# Shaping an antibody interface with SecB

The starting design was an antibody Fv that sat across several strands and an adjoining loop of the preprotein translocase subunit SecB from Pasteurellaceae.

Target sequence: MSKLHPIQLEEILVEELELKIRDIKKAREEDITSEFSLKTGHSNYNSESKVLYVGVIGEINADSDNAPVYLKVKLHGVFSVGENFPSEFVNDWAEKNAPLILVPFVRENIYSLASRAKVNTIVPLFTLPSIRKV

Starting design: VH: EVQLQQSGPELVKPGASVKISCKASGYDFTKHSFNWVKQSHGKSLEWIGNIFHGSGRASYNQKFKGKATLTVDKSSTTAYMELRSLTSEDSAVYYCTRATHWYYYFDYWGQGTTLTVSS VL: DIVMTQSHKFMSTSVGDRVSITCKASQDIFSFLAWYQQKPGQSPKLLIYSASTRHTGVPDRFTGSGSGTDFTFTISSVQAEDLAVYYCQQYFSEPLTFGGGTKLEIK

Predicted starting complex, target first:
Amino acid sequence: MSKLHPIQLEEILVEELELKIRDIKKAREEDITSEFSLKTGHSNYNSESKVLYVGVIGEINADSDNAPVYLKVKLHGVFSVGENFPSEFVNDWAEKNAPLILVPFVRENIYSLASRAKVNTIVPLFTLPSIRKV
Amino acid sequence: EVQLQQSGPELVKPGASVKISCKASGYDFTKHSFNWVKQSHGKSLEWIGNIFHGSGRASYNQKFKGKATLTVDKSSTTAYMELRSLTSEDSAVYYCTRATHWYYYFDYWGQGTTLTVSS
Amino acid sequence: DIVMTQSHKFMSTSVGDRVSITCKASQDIFSFLAWYQQKPGQSPKLLIYSASTRHTGVPDRFTGSGSGTDFTFTISSVQAEDLAVYYCQQYFSEPLTFGGGTKLEIK
Repeated sequence: MSKLHPIQLEEILVEELELKIRDIKKAREEDITSEFSLKTGHSNYNSESKVLYVGVIGEINADSDNAPVYLKVKLHGVFSVGENFPSEFVNDWAEKNAPLILVPFVRENIYSLASRAKVNTIVPLFTLPSIRKV
Repeated sequence: EVQLQQSGPELVKPGASVKISCKASGYDFTKHSFNWVKQSHGKSLEWIGNIFHGSGRASYNQKFKGKATLTVDKSSTTAYMELRSLTSEDSAVYYCTRATHWYYYFDYWGQGTTLTVSS
Repeated sequence: DIVMTQSHKFMSTSVGDRVSITCKASQDIFSFLAWYQQKPGQSPKLLIYSASTRHTGVPDRFTGSGSGTDFTFTISSVQAEDLAVYYCQQYFSEPLTFGGGTKLEIK
């Protein structure tokens, strides 16, 4: 029998989706380079409530006003914290692990938006040091 | 029909304790929490804490720890808030409110209980 | 604690006018924001949750917008019965906190 993690993702809500195409010819070039950035925030966990909110903002070309394409995905997850998970570690887990659990949903939304406009954009794999706090 | 019926107004002396009740009906209590909110005269709203019907587990605004104690009677679906060591600063209207299990916005409010602490 | 700031304590308007009330959070709260109406002598009523979602039975003239730190509540065509104090509230993090309220006065 598989053992479930004591922290579970109960709900995801997409808050904002944005696609801007500033130069369609350049946006569709096969050698286009895009910069991905991720910002995250989380609620202050209270061990009595057993609920943790984690929000993420994924952006393509956030720091480039002249980039041929810009994408933004803003979403949050609602996490339940099981009684077996030590409460003193929840905020660290929220900061380091929860964003990585939410990134696949950010990646899928970016892919979906880019595909609708026939734009070539792939979210790279990255480590936690590349994640910025909001 | 969702209802949150609070106990009536209280006039008490400084140093006393008071227990305010909130009887709930008309909804699935296992999917919601009881919350308490203080409204000082003509002023802001302050969240005091919440309590879950099933577990009886309470969470408190740090500002109200030691002042307020939240309990629930599962058989009567009634939440209670006890306020102790009362001072004039505790004079306010106190609301019982409902939030869902996952989201803490307050979709239903009791009628309020006016507490007056007077010498 | 997350501080919720409503910059105007009072606003005067006339029936039929468009009015907007602002609310600013001291940190990013994503869309975890609610708006309440409290008419004189009554309990608060939920109008808006998730920054922009109207609660059941709330008239279309009431709208909410914003995300992150800056939020706006708008009444598109003010009615006489809209005389109330309006509060924002964040529910991103405990302790739950309210704005100071904005009293809408109707001339």

Numbering runs sequentially along each chain rather than following an antibody scheme. Binder residues are marked VH or VL, and unmarked residues belong to the target. Every structure and change in binding described here was predicted, and none was measured.

CDR-L1 lay on the strands, with VL F30 against E15, G55, V56, K74 and V134, and VL F32 against Y53 and H76. Around them, VL D28 formed a salt bridge with K74 and VL S31 hydrogen-bonded to E15. CDR-L3 followed the stretch from H42 to N46. In CDR-H3, VH W102 covered E10, V51, V78 and S80 while VH Y103 hydrogen-bonded to E11, and CDR-H2 reached N46, E48 and E83.

Each round made one or more replacements in the incumbent, the best design so far, and was judged against it.

## CDR-L1 and the strands around K74

Round 1 tried VL F30Q, and the modelled interface deteriorated sharply. The phenylalanine had rested on the patch around G55, whereas the glutamine variant could not be placed with confidence. Glycine leaves the backbone exposed to a flat ring, and a flexible polar amide was probably a poor substitute there.

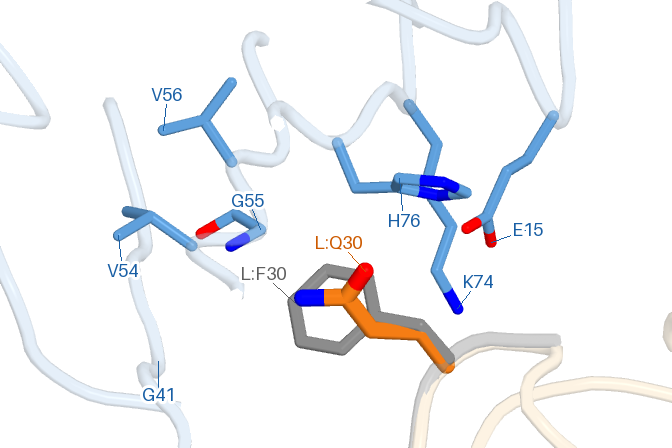
VL F30Q laid onto the earlier pose near E15, G55, V56 and K74, with the old side chain gray, the new one orange and target residues blue. Each close-up shows one of several predicted models, with close polar atoms joined by dashes; the discussion ignores those that don't recur across predictions.

In round 2, VL D28E improved the modelled interface. Both acids formed a salt bridge with K74 and touched V134, so the contacts alone did not explain the gain. The extra methylene may have let the carboxylate meet the lysine more comfortably. This variant became the incumbent.

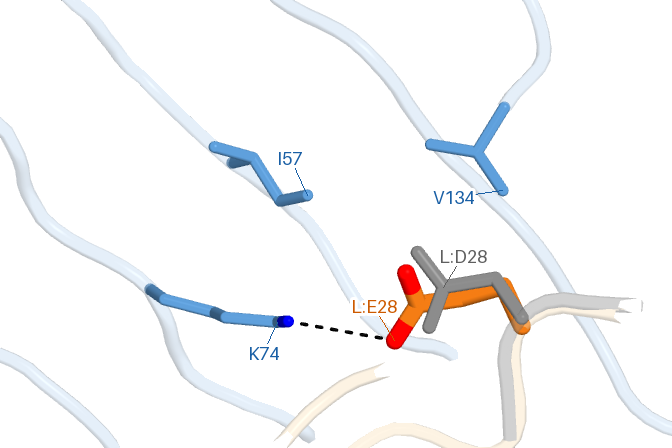
VL D28E beside I57, K74 and V134.

Round 3 made VL F30W, and the modelled interface improved. Tryptophan kept the phenylalanine's contacts, which by then included G41, reached I57 as well, and hydrogen-bonded to the backbone of L75. Elsewhere, VH R57 gained a salt bridge with E48. The indole probably suited this patch because it offered a broader face and an NH donor. The replacement was carried forward.

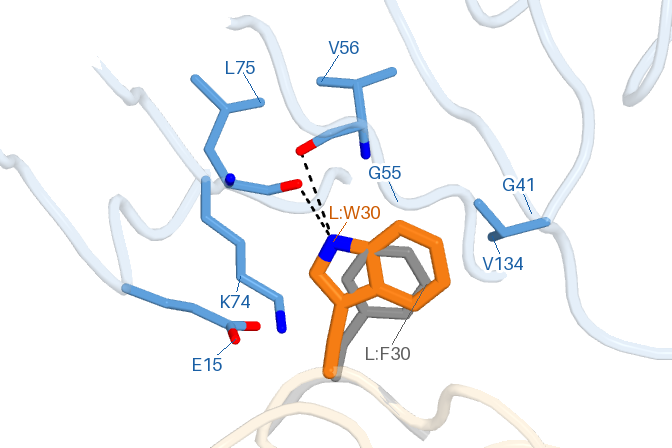
VL F30W among E15, G41, G55, V56, K74 and L75.

## CDR-L3 near Y53 and the target loop

With VL Y91F in round 4, the modelled interface stayed about the same. Either ring only grazed Y53, suggesting that the tyrosine hydroxyl contributed little. The incumbent kept its tyrosine.

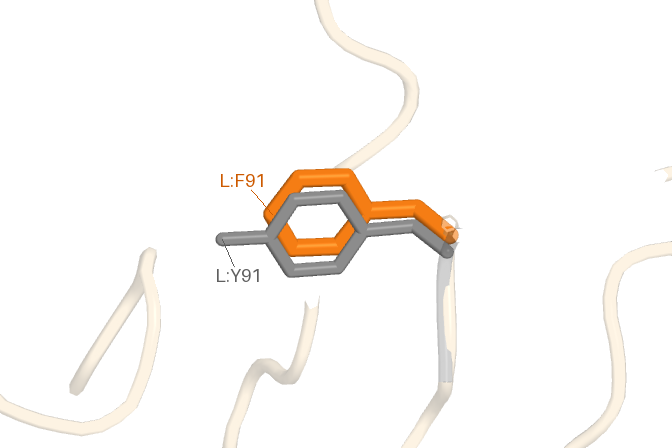
VL Y91F, with no target residue close enough to be drawn.

Round 5, VL S93Y, left the modelled interface essentially unchanged. Serine had touched S43 and hydrogen-bonded to the backbone and side chain of N44, while tyrosine merely brushed H42, S43 and N44. New contacts elsewhere, including a bond from the VL E94 backbone to N44, may have offset the loss. The replacement was not kept.

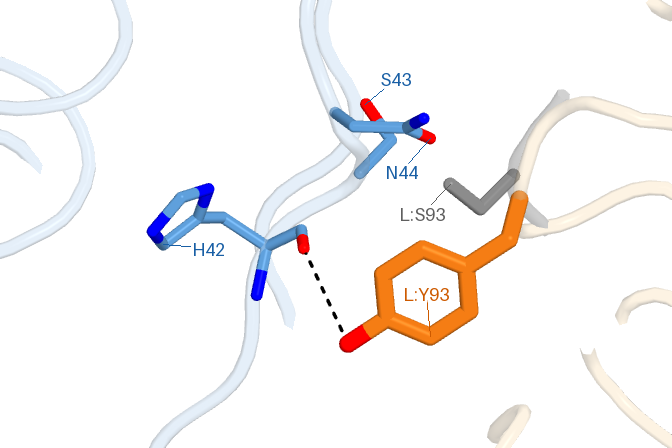
VL S93Y alongside H42, S43 and N44.

## The VH loops around E10, E11 and V78

Round 6 combined VH A58V with VH Y103W, and the modelled interface deteriorated. VH A58 had only skimmed E48, and valine found no steady partner. At VH 103, tryptophan stayed against Y53 and V78 but lost the tyrosine's hydrogen bond and packing with E11. Contacts with N46 were also lost, although hydrogen bonds to E48 and S49 appeared. Losing E11 was a plausible cost, but neither replacement was tested alone, and both were dropped.

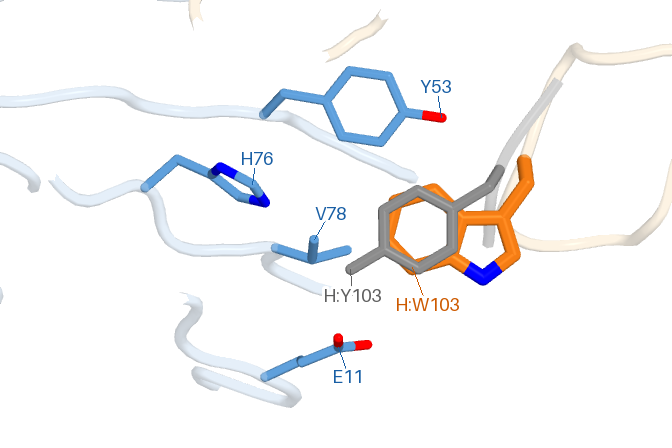
VH Y103W near E11, Y53, H76 and V78.

In round 7, VH W102Y made no appreciable difference to the modelled interface. Tyrosine retained the contacts with E10, V51 and V78 and the backbone hydrogen bond to Y53, while giving up S80. The full bulk of tryptophan therefore seemed unnecessary here. The incumbent stood.

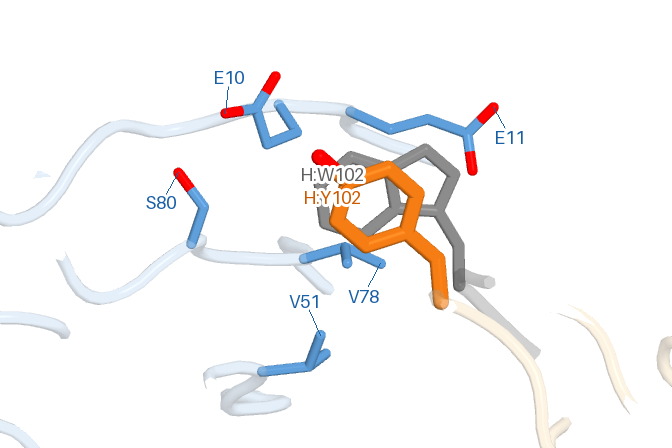
VH W102Y facing E10, V51, V78 and S80.

When round 8 paired VH F52W with VH Y103R, the modelled interface deteriorated. The larger ring at VH 52 touched E48 as well as S49. Arginine at VH 103 formed a salt bridge with E11 and a hydrogen bond to H76, but no longer lay against Y53 and V78. The new charge pair may not have repaid the lost ring packing, although VH F52W could also have been responsible. Neither was retained.

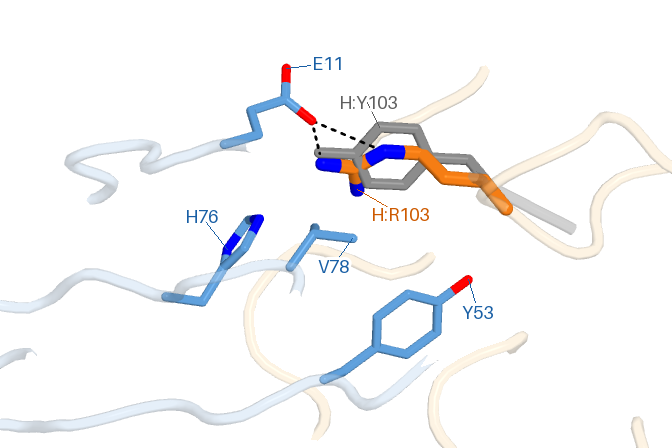
VH Y103R with E11, Y53, H76 and V78.

Round 9 brought together VH H101K and VH W102L, and the modelled interface improved. Lysine, like the histidine before it, made only glancing contact, brushing S49 as well as V51. Leucine let go of V51 but preserved the contacts with E10, V78 and S80 and the backbone bond to Y53. New packing appeared between VH Y104 and Y45, VL F32 and V78, and VH S59 and N46, while hydrogen bonds to N46 were lost.

A smaller hydrophobic residue may have let neighboring loops settle, and lysine may have suited this acidic surface, but their effects could not be separated. Both entered the incumbent.

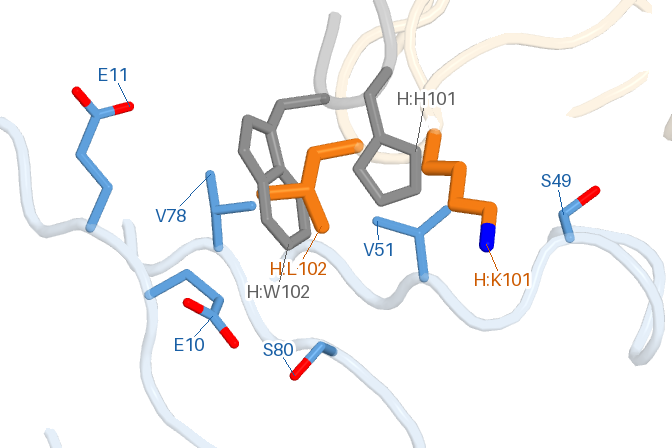
VH H101K and VH W102L near E10, S49, V51, V78 and S80.

## The VL loops around N44, Y45 and Y53

With VL Y91V in round 10, the modelled interface deteriorated. In the incumbent, the VL Y91 backbone now hydrogen-bonded to Y45. Valine lacked that bond and scarcely reached Y53, and VH Y104 also lost its contact with Y45. Since phenylalanine had been tolerated earlier, an aromatic ring here may have supported the surrounding loops. Tyrosine stayed.

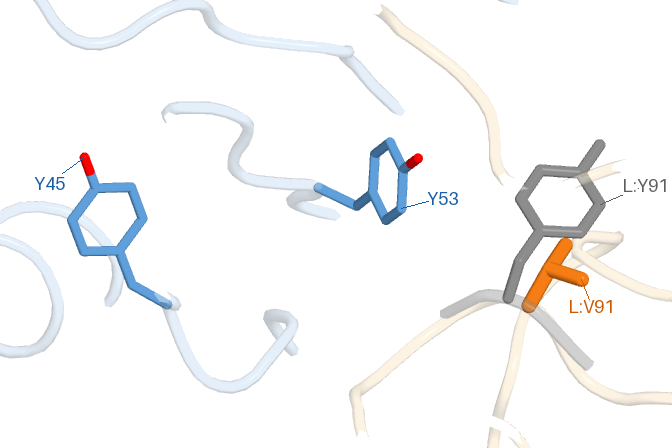
VL Y91V near Y45 and Y53.

Round 11 tested VL S93N, and the modelled interface held level. Asparagine, another small polar residue, reproduced serine's contact with N44 and its hydrogen bond to that residue's backbone. Serine remained in the incumbent.

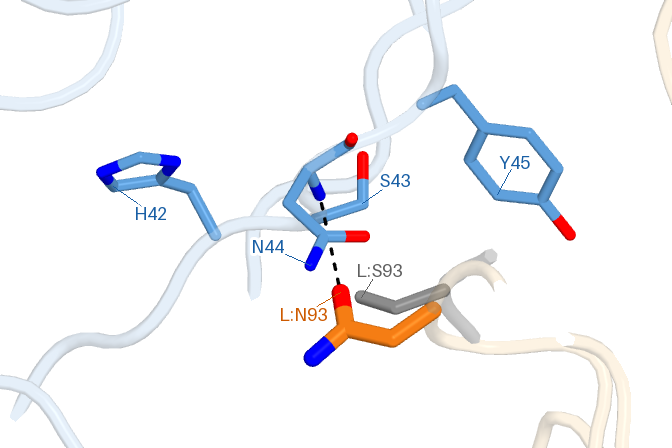
VL S93N beside H42, S43, N44 and Y45.

VL F32W, in round 12, made the modelled interface deteriorate greatly. Tryptophan still met Y53 and H76 but lost the phenylalanine's contact with V78, while VH L102 slipped off S80 and contacts along the target loop shifted. These changes only partly explained so large an effect. The site may have been too tight for an indole, and phenylalanine was kept.

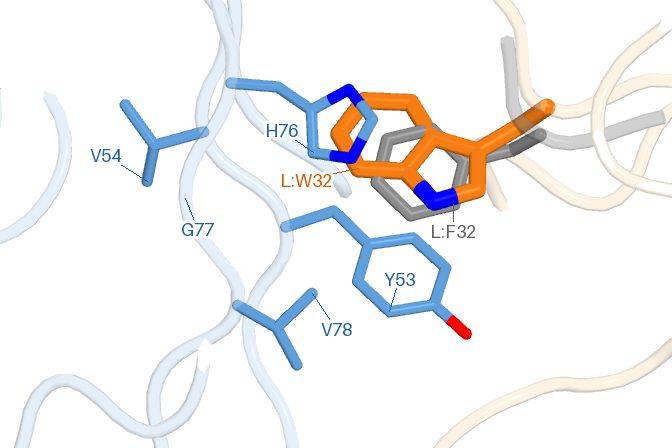
VL F32W among Y53, V54, H76, G77 and V78.

## The VH loops near S49 and S80

Round 13 introduced VH N50S, with little change in the modelled interface. Asparagine had hardly reached S49 and serine made no lasting contact, consistent with a minor role for this position. The incumbent was unchanged.

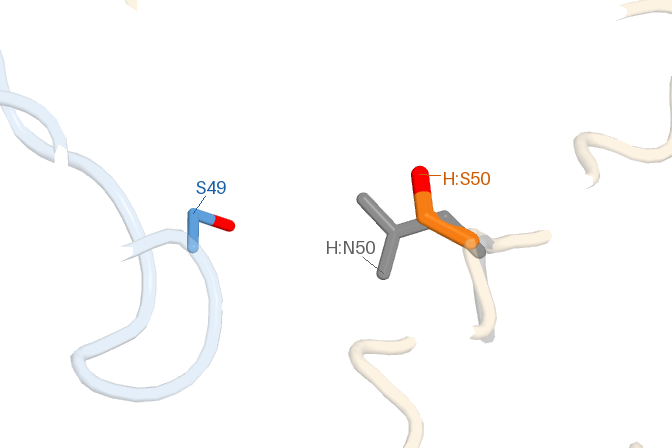
VH N50S near S49.

In round 14, VH L102I caused the modelled interface to deteriorate. Isoleucine kept the E10 contact and the backbone bond to Y53, but touched V51 in place of V78 and S80. The two side chains are the same size, so branching closer to the backbone probably spoiled the fit. Leucine stayed.

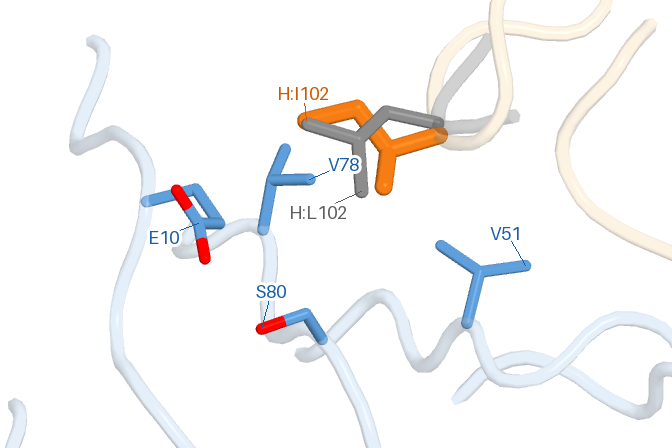
VH L102I with E10, V51, V78 and S80.

Round 15 coupled VH L102R with VL E94T, and the modelled interface deteriorated. Arginine gained a salt bridge with E10 and still touched V78, but lost S80. Threonine bonded only to N44, whereas glutamate had also lain against Y45 and N46 and hydrogen-bonded to S49 and the N46 backbone. The reduced hold on the loop may have outweighed the salt bridge, though either replacement could have been at fault. Both were discarded.

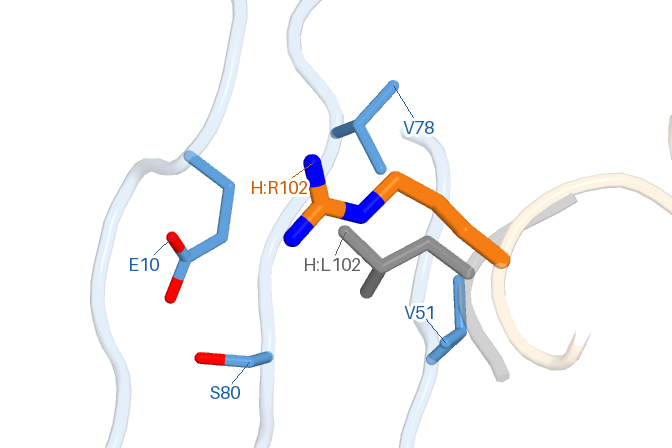
VH L102R facing E10, V51, V78 and S80.

## The interface as a whole

The best design was the incumbent from round 9, carrying VL D28E, VL F30W, VH H101K and VH W102L. Its modelled interface improved greatly over the start and was predicted with confidence.

Final design: VH: EVQLQQSGPELVKPGASVKISCKASGYDFTKHSFNWVKQSHGKSLEWIGNIFHGSGRASYNQKFKGKATLTVDKSSTTAYMELRSLTSEDSAVYYCTRATKLYYYFDYWGQGTTLTVSS VL: DIVMTQSHKFMSTSVGDRVSITCKASQEIWSFLAWYQQKPGQSPKLLIYSASTRHTGVPDRFTGSGSGTDFTFTISSVQAEDLAVYYCQQYFSEPLTFGGGTKLEIK

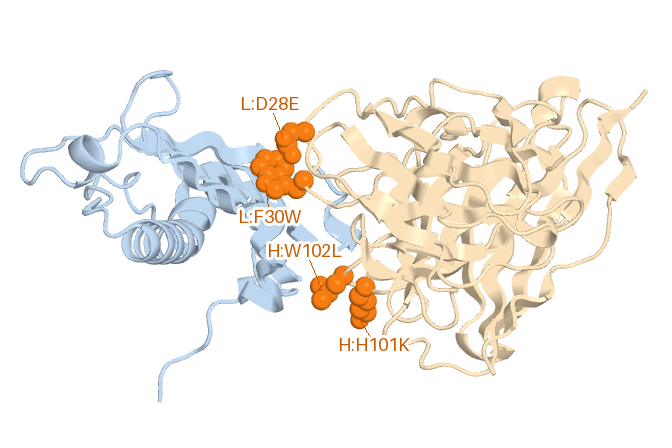
The whole final complex, with the target pale blue, the binder pale orange and the side chains that differ from the start as orange spheres.

The predictions favored a binder that covered the target's strands with well-fitted hydrophobic side chains and placed polar partners around them. In CDR-L1, that meant tryptophan at VL 30 over the G55 patch, glutamate at VL 28 for K74, and phenylalanine at VL 32 against Y53, H76 and V78. In CDR-H3, the favored combination was lysine at VH 101, leucine at VH 102 on V78 and S80, and tyrosine at VH 103, which offered both a ring and a hydrogen bond to E11. Along the target loop, the best model kept an aromatic residue at VL 91 and glutamate at VL 94, while VL 93 tolerated both alternatives tried.

The predictions argued most strongly against glutamine at VL 30 and tryptophan at VL 32, and also against valine at VL 91 and isoleucine at VH 102. Arginines facing E10 or E11 were tried only alongside other replacements, but those results suggested avoiding salt bridges that come at the expense of existing packing.